# A nanobody interface with acyl carrier protein

Target, an acyl carrier protein from Pseudomonadota: MDVSARKKLVSEYLSKLAGKQDLDDSVDIFETGLVNSLAAIQLISFLEKNFRIKVEIDDLDNANFCSIQAVCNFLERKAVINA

Starting binder, a 126-residue nanobody: EVQLVESGGGLVQPGGSLRLSCAASGRLSGLLAMAWYRQAPGKGRELVAGIYFNGVLRYADSVKGRFTISRDNAKNTLYLQMNSLRPEDTAVYYCVAILFLPPSPSSPRYRIFKYWGQGTLVTVSS

## The binding site

The target offers hydrophobic side chains, including Phe30, Ile41, Ile44, Ile57 and Leu60, among acidic ones such as Glu31, Glu48, Glu56 and Asp58. In the starting binder, CDR3 covers target Phe30 and Leu60 to Asn62, CDR2 lies along target Lys54 to Ile57, and both CDR1 and CDR2 reach target Ile41. Framework residues Tyr37 and Leu47 rest against target Ile57.

Residues are numbered sequentially along each chain, not by an antibody scheme. All structures and effects described here are predictions from a structural model, plausible but untested by experiment.

## The loops facing target Ile41, Glu56 and Asn62

Changing alanine 33 to leucine and phenylalanine 53 to arginine is a predicted loss for binding. Binder Leu33 presses on target Ile57, while Arg53 keeps the contact with target Ile41 and adds a hydrogen bond to target Ser37. However, binder Tyr52 loses its hydrogen bonds to the target backbone, and binder Arg58 its salt bridge to target Glu56, suggesting that CDR2 is unsettled. The starting sequence remains the working design.

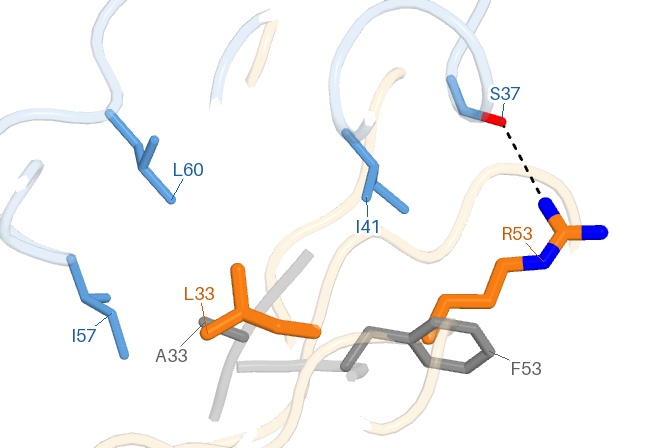
Phenylalanine 53 to arginine and alanine 33 to leucine, with old side chains gray, new ones orange, and target Ser37, Ile41, Ile57 and Leu60 blue. Throughout, dashed lines are the polar contacts of just the one model drawn; the text follows the consensus of the predictions, so the two can differ.

If proline 108 is changed to tyrosine and isoleucine 112 to leucine, the binder is predicted to bind worse. Its Leu112 preserves the contacts with target Leu60, Asp61 and Asn62, and its Tyr108 only grazes target Gly33. Binder Tyr110 stops packing against target Phe30, so the cost may lie in a shift of CDR3. Neither substitution is kept.

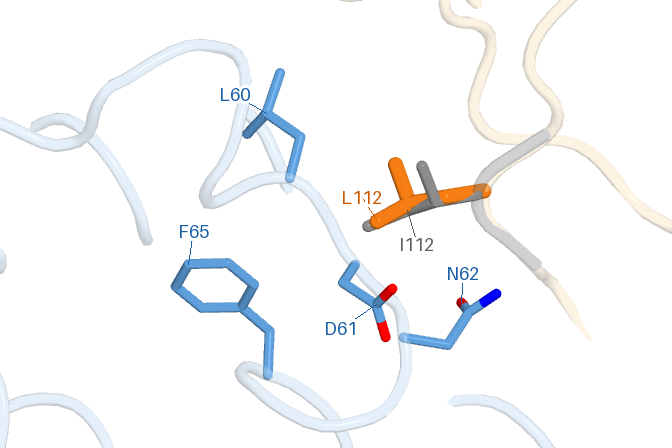
Isoleucine 112 to leucine, beside target Leu60, Asp61, Asn62 and Phe65.

With valine 56 to threonine and arginine 58 to histidine, predicted binding gets far better. Binder position 56 has no stable contact before or after. Binder His58 gives up arginine's salt bridges to target Glu48 and Glu56, and instead lies against Glu56 and hydrogen-bonds to it. Binder Ala33 now meets target Ile57, so the shorter side chain may let neighbouring residues settle closer. Both substitutions enter the working design.

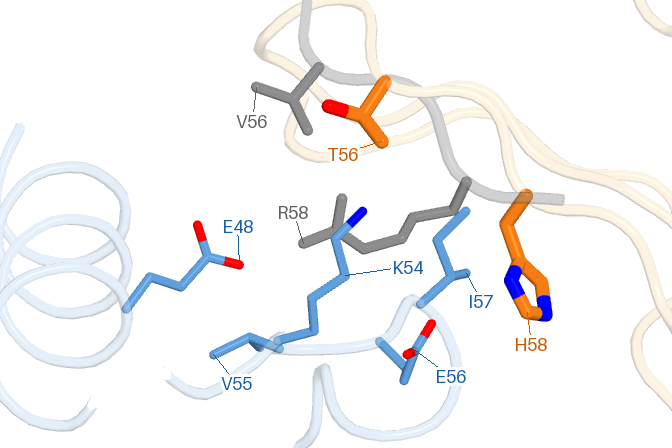
Arginine 58 to histidine and valine 56 to threonine, with target Glu48 and Lys54 to Ile57.

## The surface around target Phe30 and Ala40

The predicted affinity conferred by phenylalanine 100 to tryptophan and isoleucine 112 to histidine trails that of the working design by far. Binder Trp100 reaches target Phe65 but leaves target Ser37 and Ala39. Binder His112 keeps none of isoleucine's contacts with target Leu60, Asp61, Asn62 and Phe65. Either the larger ring or the lost aliphatic packing could be responsible, and both substitutions are dropped.

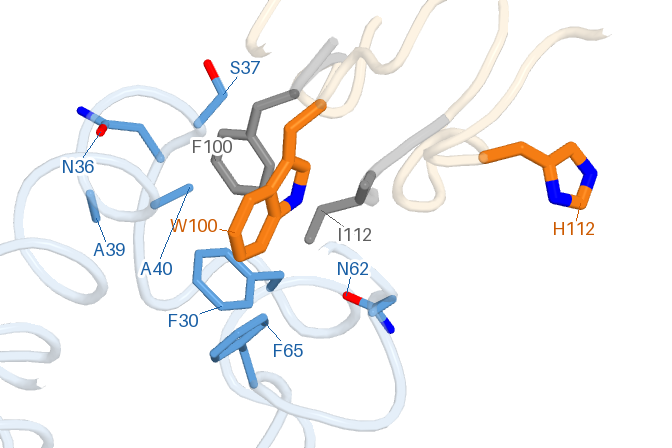
Phenylalanine 100 to tryptophan and isoleucine 112 to histidine, among target Phe30, Ser37, Ala39, Ala40, Asn62 and Phe65.

Leucine 32 to aspartate with phenylalanine 53 to tyrosine is a predicted impairment, and a large one. The original side chains cover target Ala40, Ile41 and Ile44. The variant cannot be placed reliably on the target, so its contacts are unknown, although a charge and a hydroxyl plausibly suit this nonpolar patch poorly. The working design is unchanged.

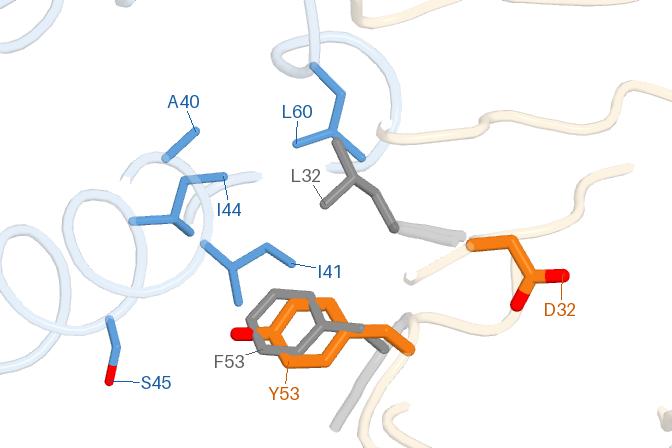
Phenylalanine 53 to tyrosine and leucine 32 to aspartate, with target Ala40, Ile41, Ile44, Ser45 and Leu60.

With alanine 33 to leucine and phenylalanine 100 to valine, modelled affinity sinks far below that of the working design. Binder position 33 still touches target Ile57. Binder Val100 meets target Asn36 and Ser37 but no longer Phe30, Ala39 or Ala40, apparently lacking the ring's reach. Leu33, present in an earlier unfavourable pair, may share the blame. Neither is retained.

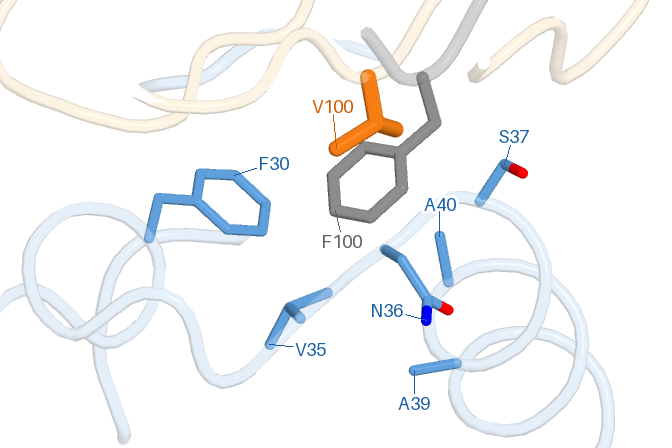
Phenylalanine 100 to valine, near target Phe30, Asn36, Ser37, Ala39 and Ala40.

## CDR3 from target Leu60 to Asn36

Proline 103 to valine with lysine 114 to tryptophan is a predicted gain for binding. Binder Lys114 only brushes target Leu60, whereas Trp114 covers target Ile57 and Leu60 and hydrogen-bonds to the latter's backbone. Binder Val103 makes no lasting contact, but removing proline may reshape CDR3, whose Pro108 now meets target Gly33. The contributions are not separated, and both substitutions are carried forward.

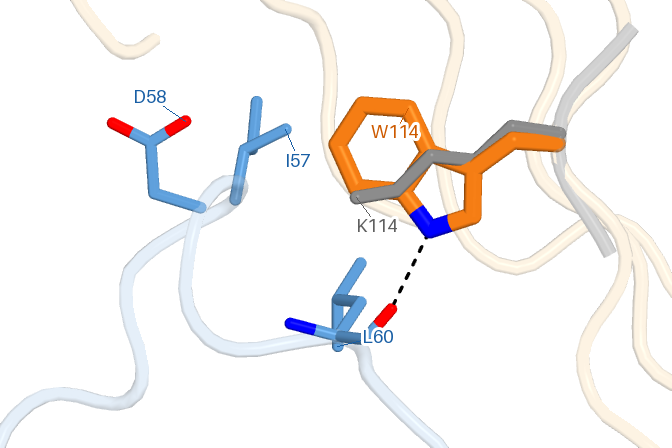
Lysine 114 to tryptophan, beside target Ile57, Asp58 and Leu60.

Given isoleucine 51 to tyrosine and tyrosine 110 to asparagine, the binder is expected to bind far worse. Its position 51 stays marginal to the interface. Binder Asn110 keeps the backbone hydrogen bond with target Phe30 and adds one to the backbone of target Val35, but loses the packing against target Asn36 and Ser37. That loss, or strain from a bulky Tyr51 within the nanobody, may explain the result. The pair is discarded.

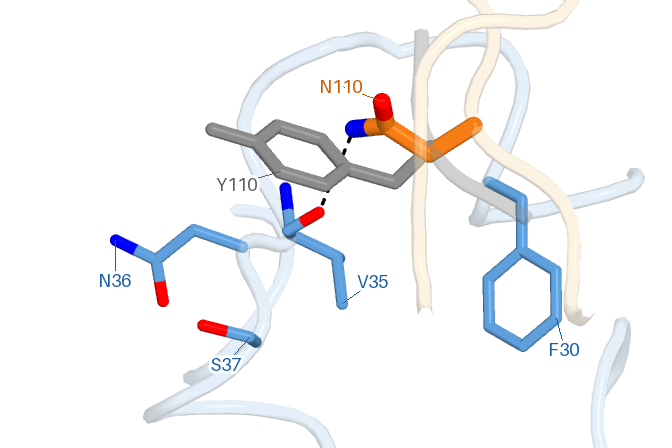
Tyrosine 110 to asparagine, with target Phe30, Val35, Asn36 and Ser37.

## CDR2 and the edge near target Glu48

When histidine 58 alone is returned to arginine, modelled binding gets far worse. The salt bridges to target Glu48 and Glu56 reappear, but binder Ala33 and Ala35 lose target Ile57, and binder Phe53 loses target Ile44. In this background, charge pairing seems to come at the expense of hydrophobic packing. His58 stays.

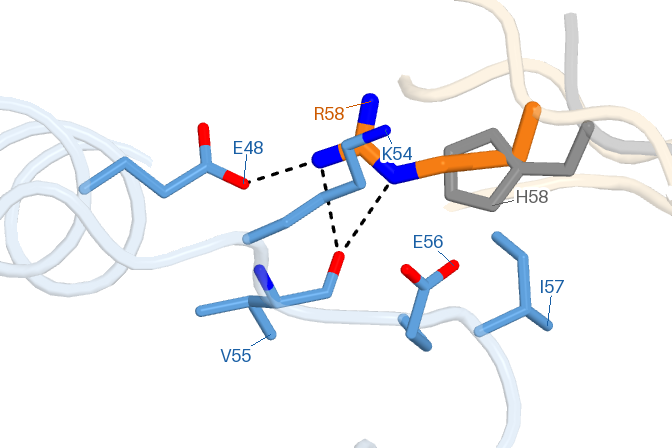
Histidine 58 to arginine, facing target Glu48 and Lys54 to Ile57.

The expected affinity conferred by tyrosine 52 to leucine exceeds that of the working design. Binder Tyr52 touches target Ile44, Val55, Ile57 and Leu60 and hydrogen-bonds to the Val55 backbone, while leucine retains only Leu60. Binder Asn54 gains a hydrogen bond to target Glu48, perhaps because CDR2 has more room, but the contacts alone do not account for the gain. Leu52 joins the working design.

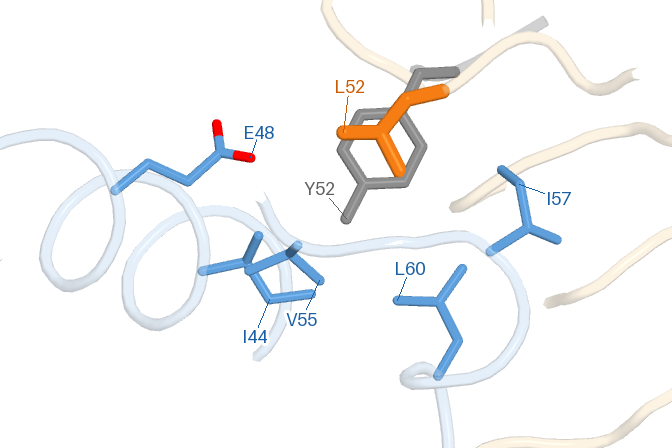
Tyrosine 52 to leucine, among target Ile44, Glu48, Val55, Ile57 and Leu60.

Threonine 56 to aspartate is predicted to make little difference to binding. Binder Thr56 scarcely reaches target Lys54, and Asp56 puts a negative charge near target Glu48. The position appears peripheral enough to tolerate this repulsion. Threonine is retained.

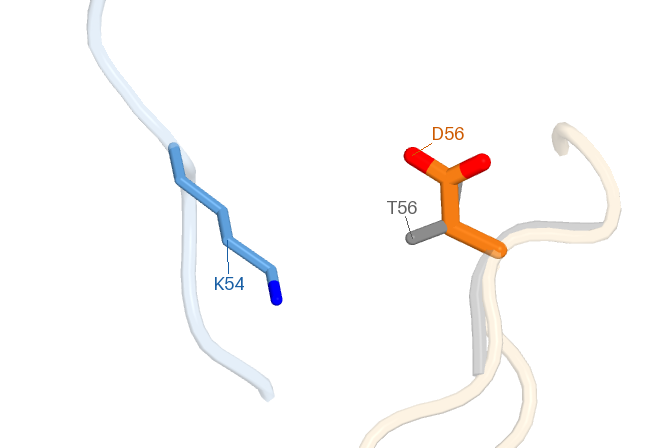
Threonine 56 to aspartate, near target Lys54.

With leucine 52 to lysine and tyrosine 110 to valine, computed affinity stays roughly level with that of the working design. Binder Lys52 exchanges target Leu60 for a salt bridge to target Glu48 and a hydrogen bond to the target Val55 backbone. Binder Val110 keeps its backbone bond to target Phe30 and packs there instead of against Asn36 and Ser37. Each change may be tolerated, or the two may offset each other; neither is adopted.

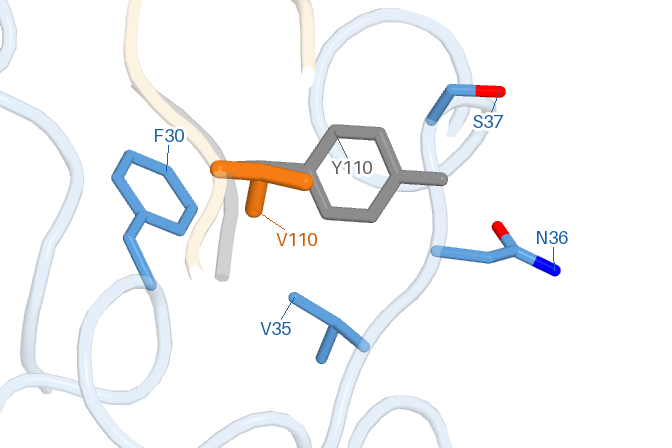
Tyrosine 110 to valine, with target Phe30, Val35, Asn36 and Ser37.

## The patches around target Ile57 and Ser37

Histidine 58 to arginine with phenylalanine 100 to leucine is a large predicted loss for binding. Binder Arg58 regains its salt bridges, while binder Leu100 holds target Phe30 and Ser37 but releases Ala39 and Ala40. Because arginine alone is costly in an earlier variant, leucine's share is uncertain. The working design stands.

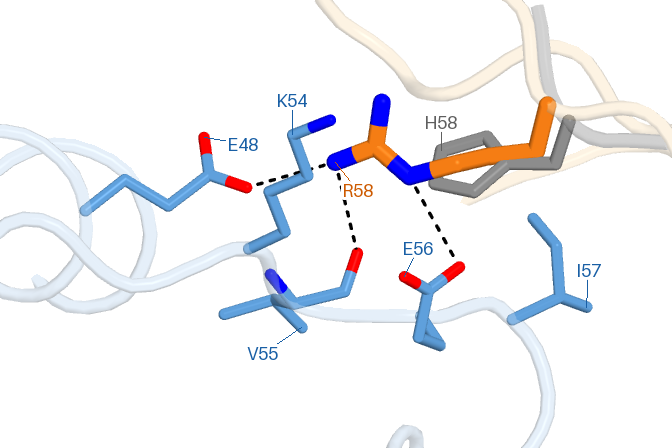
Histidine 58 to arginine, alongside target Glu48, Val55, Glu56 and Ile57.

If threonine 56 reverts to valine and tryptophan 114 to lysine, the binder is expected to bind about as well. Its Val56 makes no stable contact, and its Lys114 hydrogen-bonds to the backbone of target Leu60 without tryptophan's packing against target Ile57 and Leu60. The large ring therefore seems dispensable here, provided Val56 is not compensating. Thr56 and Trp114 remain.

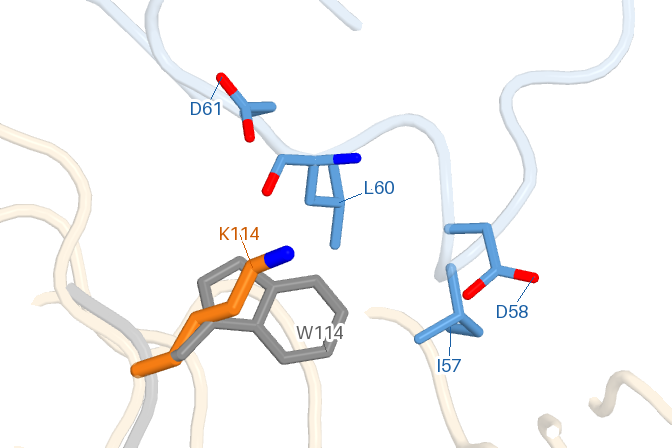
Tryptophan 114 to lysine, beside target Ile57, Asp58, Leu60 and Asp61.

With phenylalanine 53 to methionine and tyrosine 110 to serine, computed binding gets far worse. Binder Met53 keeps target Ile41 but loses Ile44. Binder Ser110 retains only the backbone hydrogen bond with target Phe30, leaving target Asn36 and Ser37. Thinner packing at both places is a plausible cause, and neither substitution is kept.

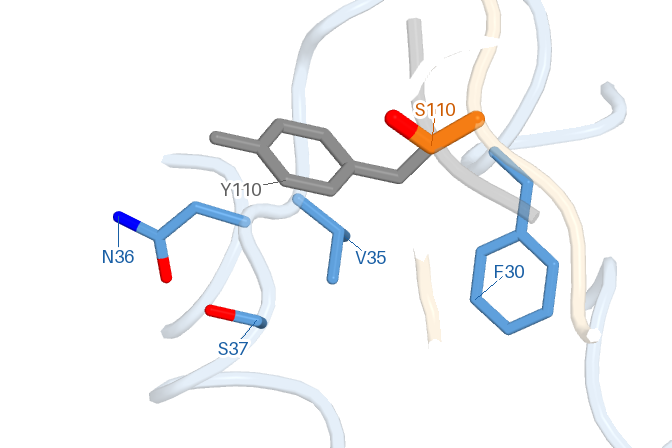
Tyrosine 110 to serine, with target Phe30, Val35, Asn36 and Ser37.

The predicted affinity conferred by histidine 58 to arginine and tryptophan 114 to lysine roughly equals that of the working design. Binder Arg58 again pairs with target Glu48 and Glu56, and binder Lys114 keeps only the hydrogen bond to target Leu60. Both costly returns to arginine have tryptophan at 114, so the two positions, each near target Ile57, may be coupled. Yet the original gain with His58 and Thr56 occurs alongside Lys114, and the contacts do not resolve this dependence on background. The variant is not adopted.

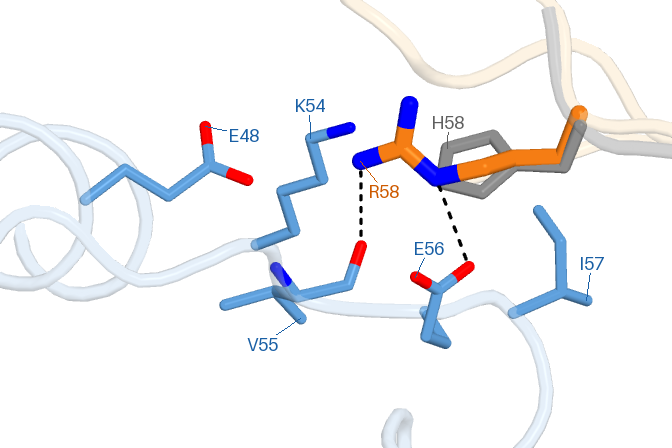
Histidine 58 to arginine, with target Glu48, Lys54, Val55, Glu56 and Ile57.

## The whole interface

The best design overall carries tyrosine 52 to leucine, valine 56 to threonine, arginine 58 to histidine, proline 103 to valine and lysine 114 to tryptophan. It is predicted to bind far better than the starting nanobody, with a confidently modelled interface.

Final binder: EVQLVESGGGLVQPGGSLRLSCAASGRLSGLLAMAWYRQAPGKGRELVAGILFNGTLHYADSVKGRFTISRDNAKNTLYLQMNSLRPEDTAVYYCVAILFLPVSPSSPRYRIFWYWGQGTLVTVSS

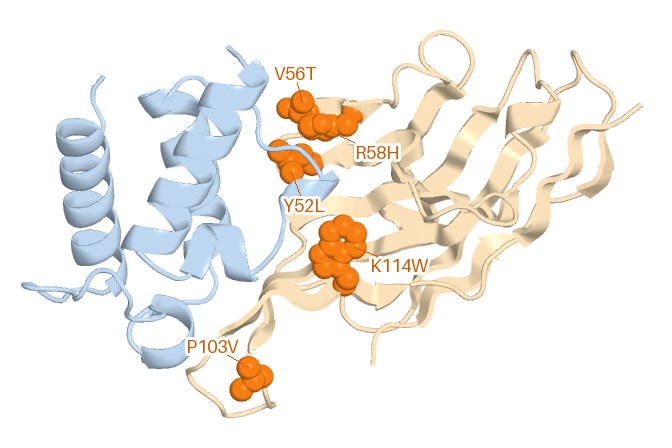
The final complex, with the target pale blue, the binder pale orange and side chains that differ from the start as orange spheres.

The predictions favor a binder that covers the target's hydrophobic patches. Binder Phe100 spans target Phe30, Ser37, Ala39 and Ala40, and binder Leu32 and Phe53 cover target Ala40, Ile41 and Ile44. Binder Tyr37 and Leu47 meet target Ile57, while binder Ile98 and Ile112 meet target Leu60. Keeping leucine at 32, alanine at 33, phenylalanine at 53 and 100, and isoleucine at 112 is favored, although each is replaced only in paired variants. Binder position 110 hydrogen-bonds to target Phe30 through its backbone and appears to need a side chain that also packs, such as tyrosine or valine.

In CDR2, the predictions favor leucine over tyrosine at 52 and, in most backgrounds, histidine over arginine at 58. Binder position 56 is permissive, and 114 can accept tryptophan or lysine, either of which can hydrogen-bond to the backbone of target Leu60. The changes to avoid are those that put small or polar side chains at the main packing positions, or that give up hydrophobic contact for salt bridges merely because the target is acidic.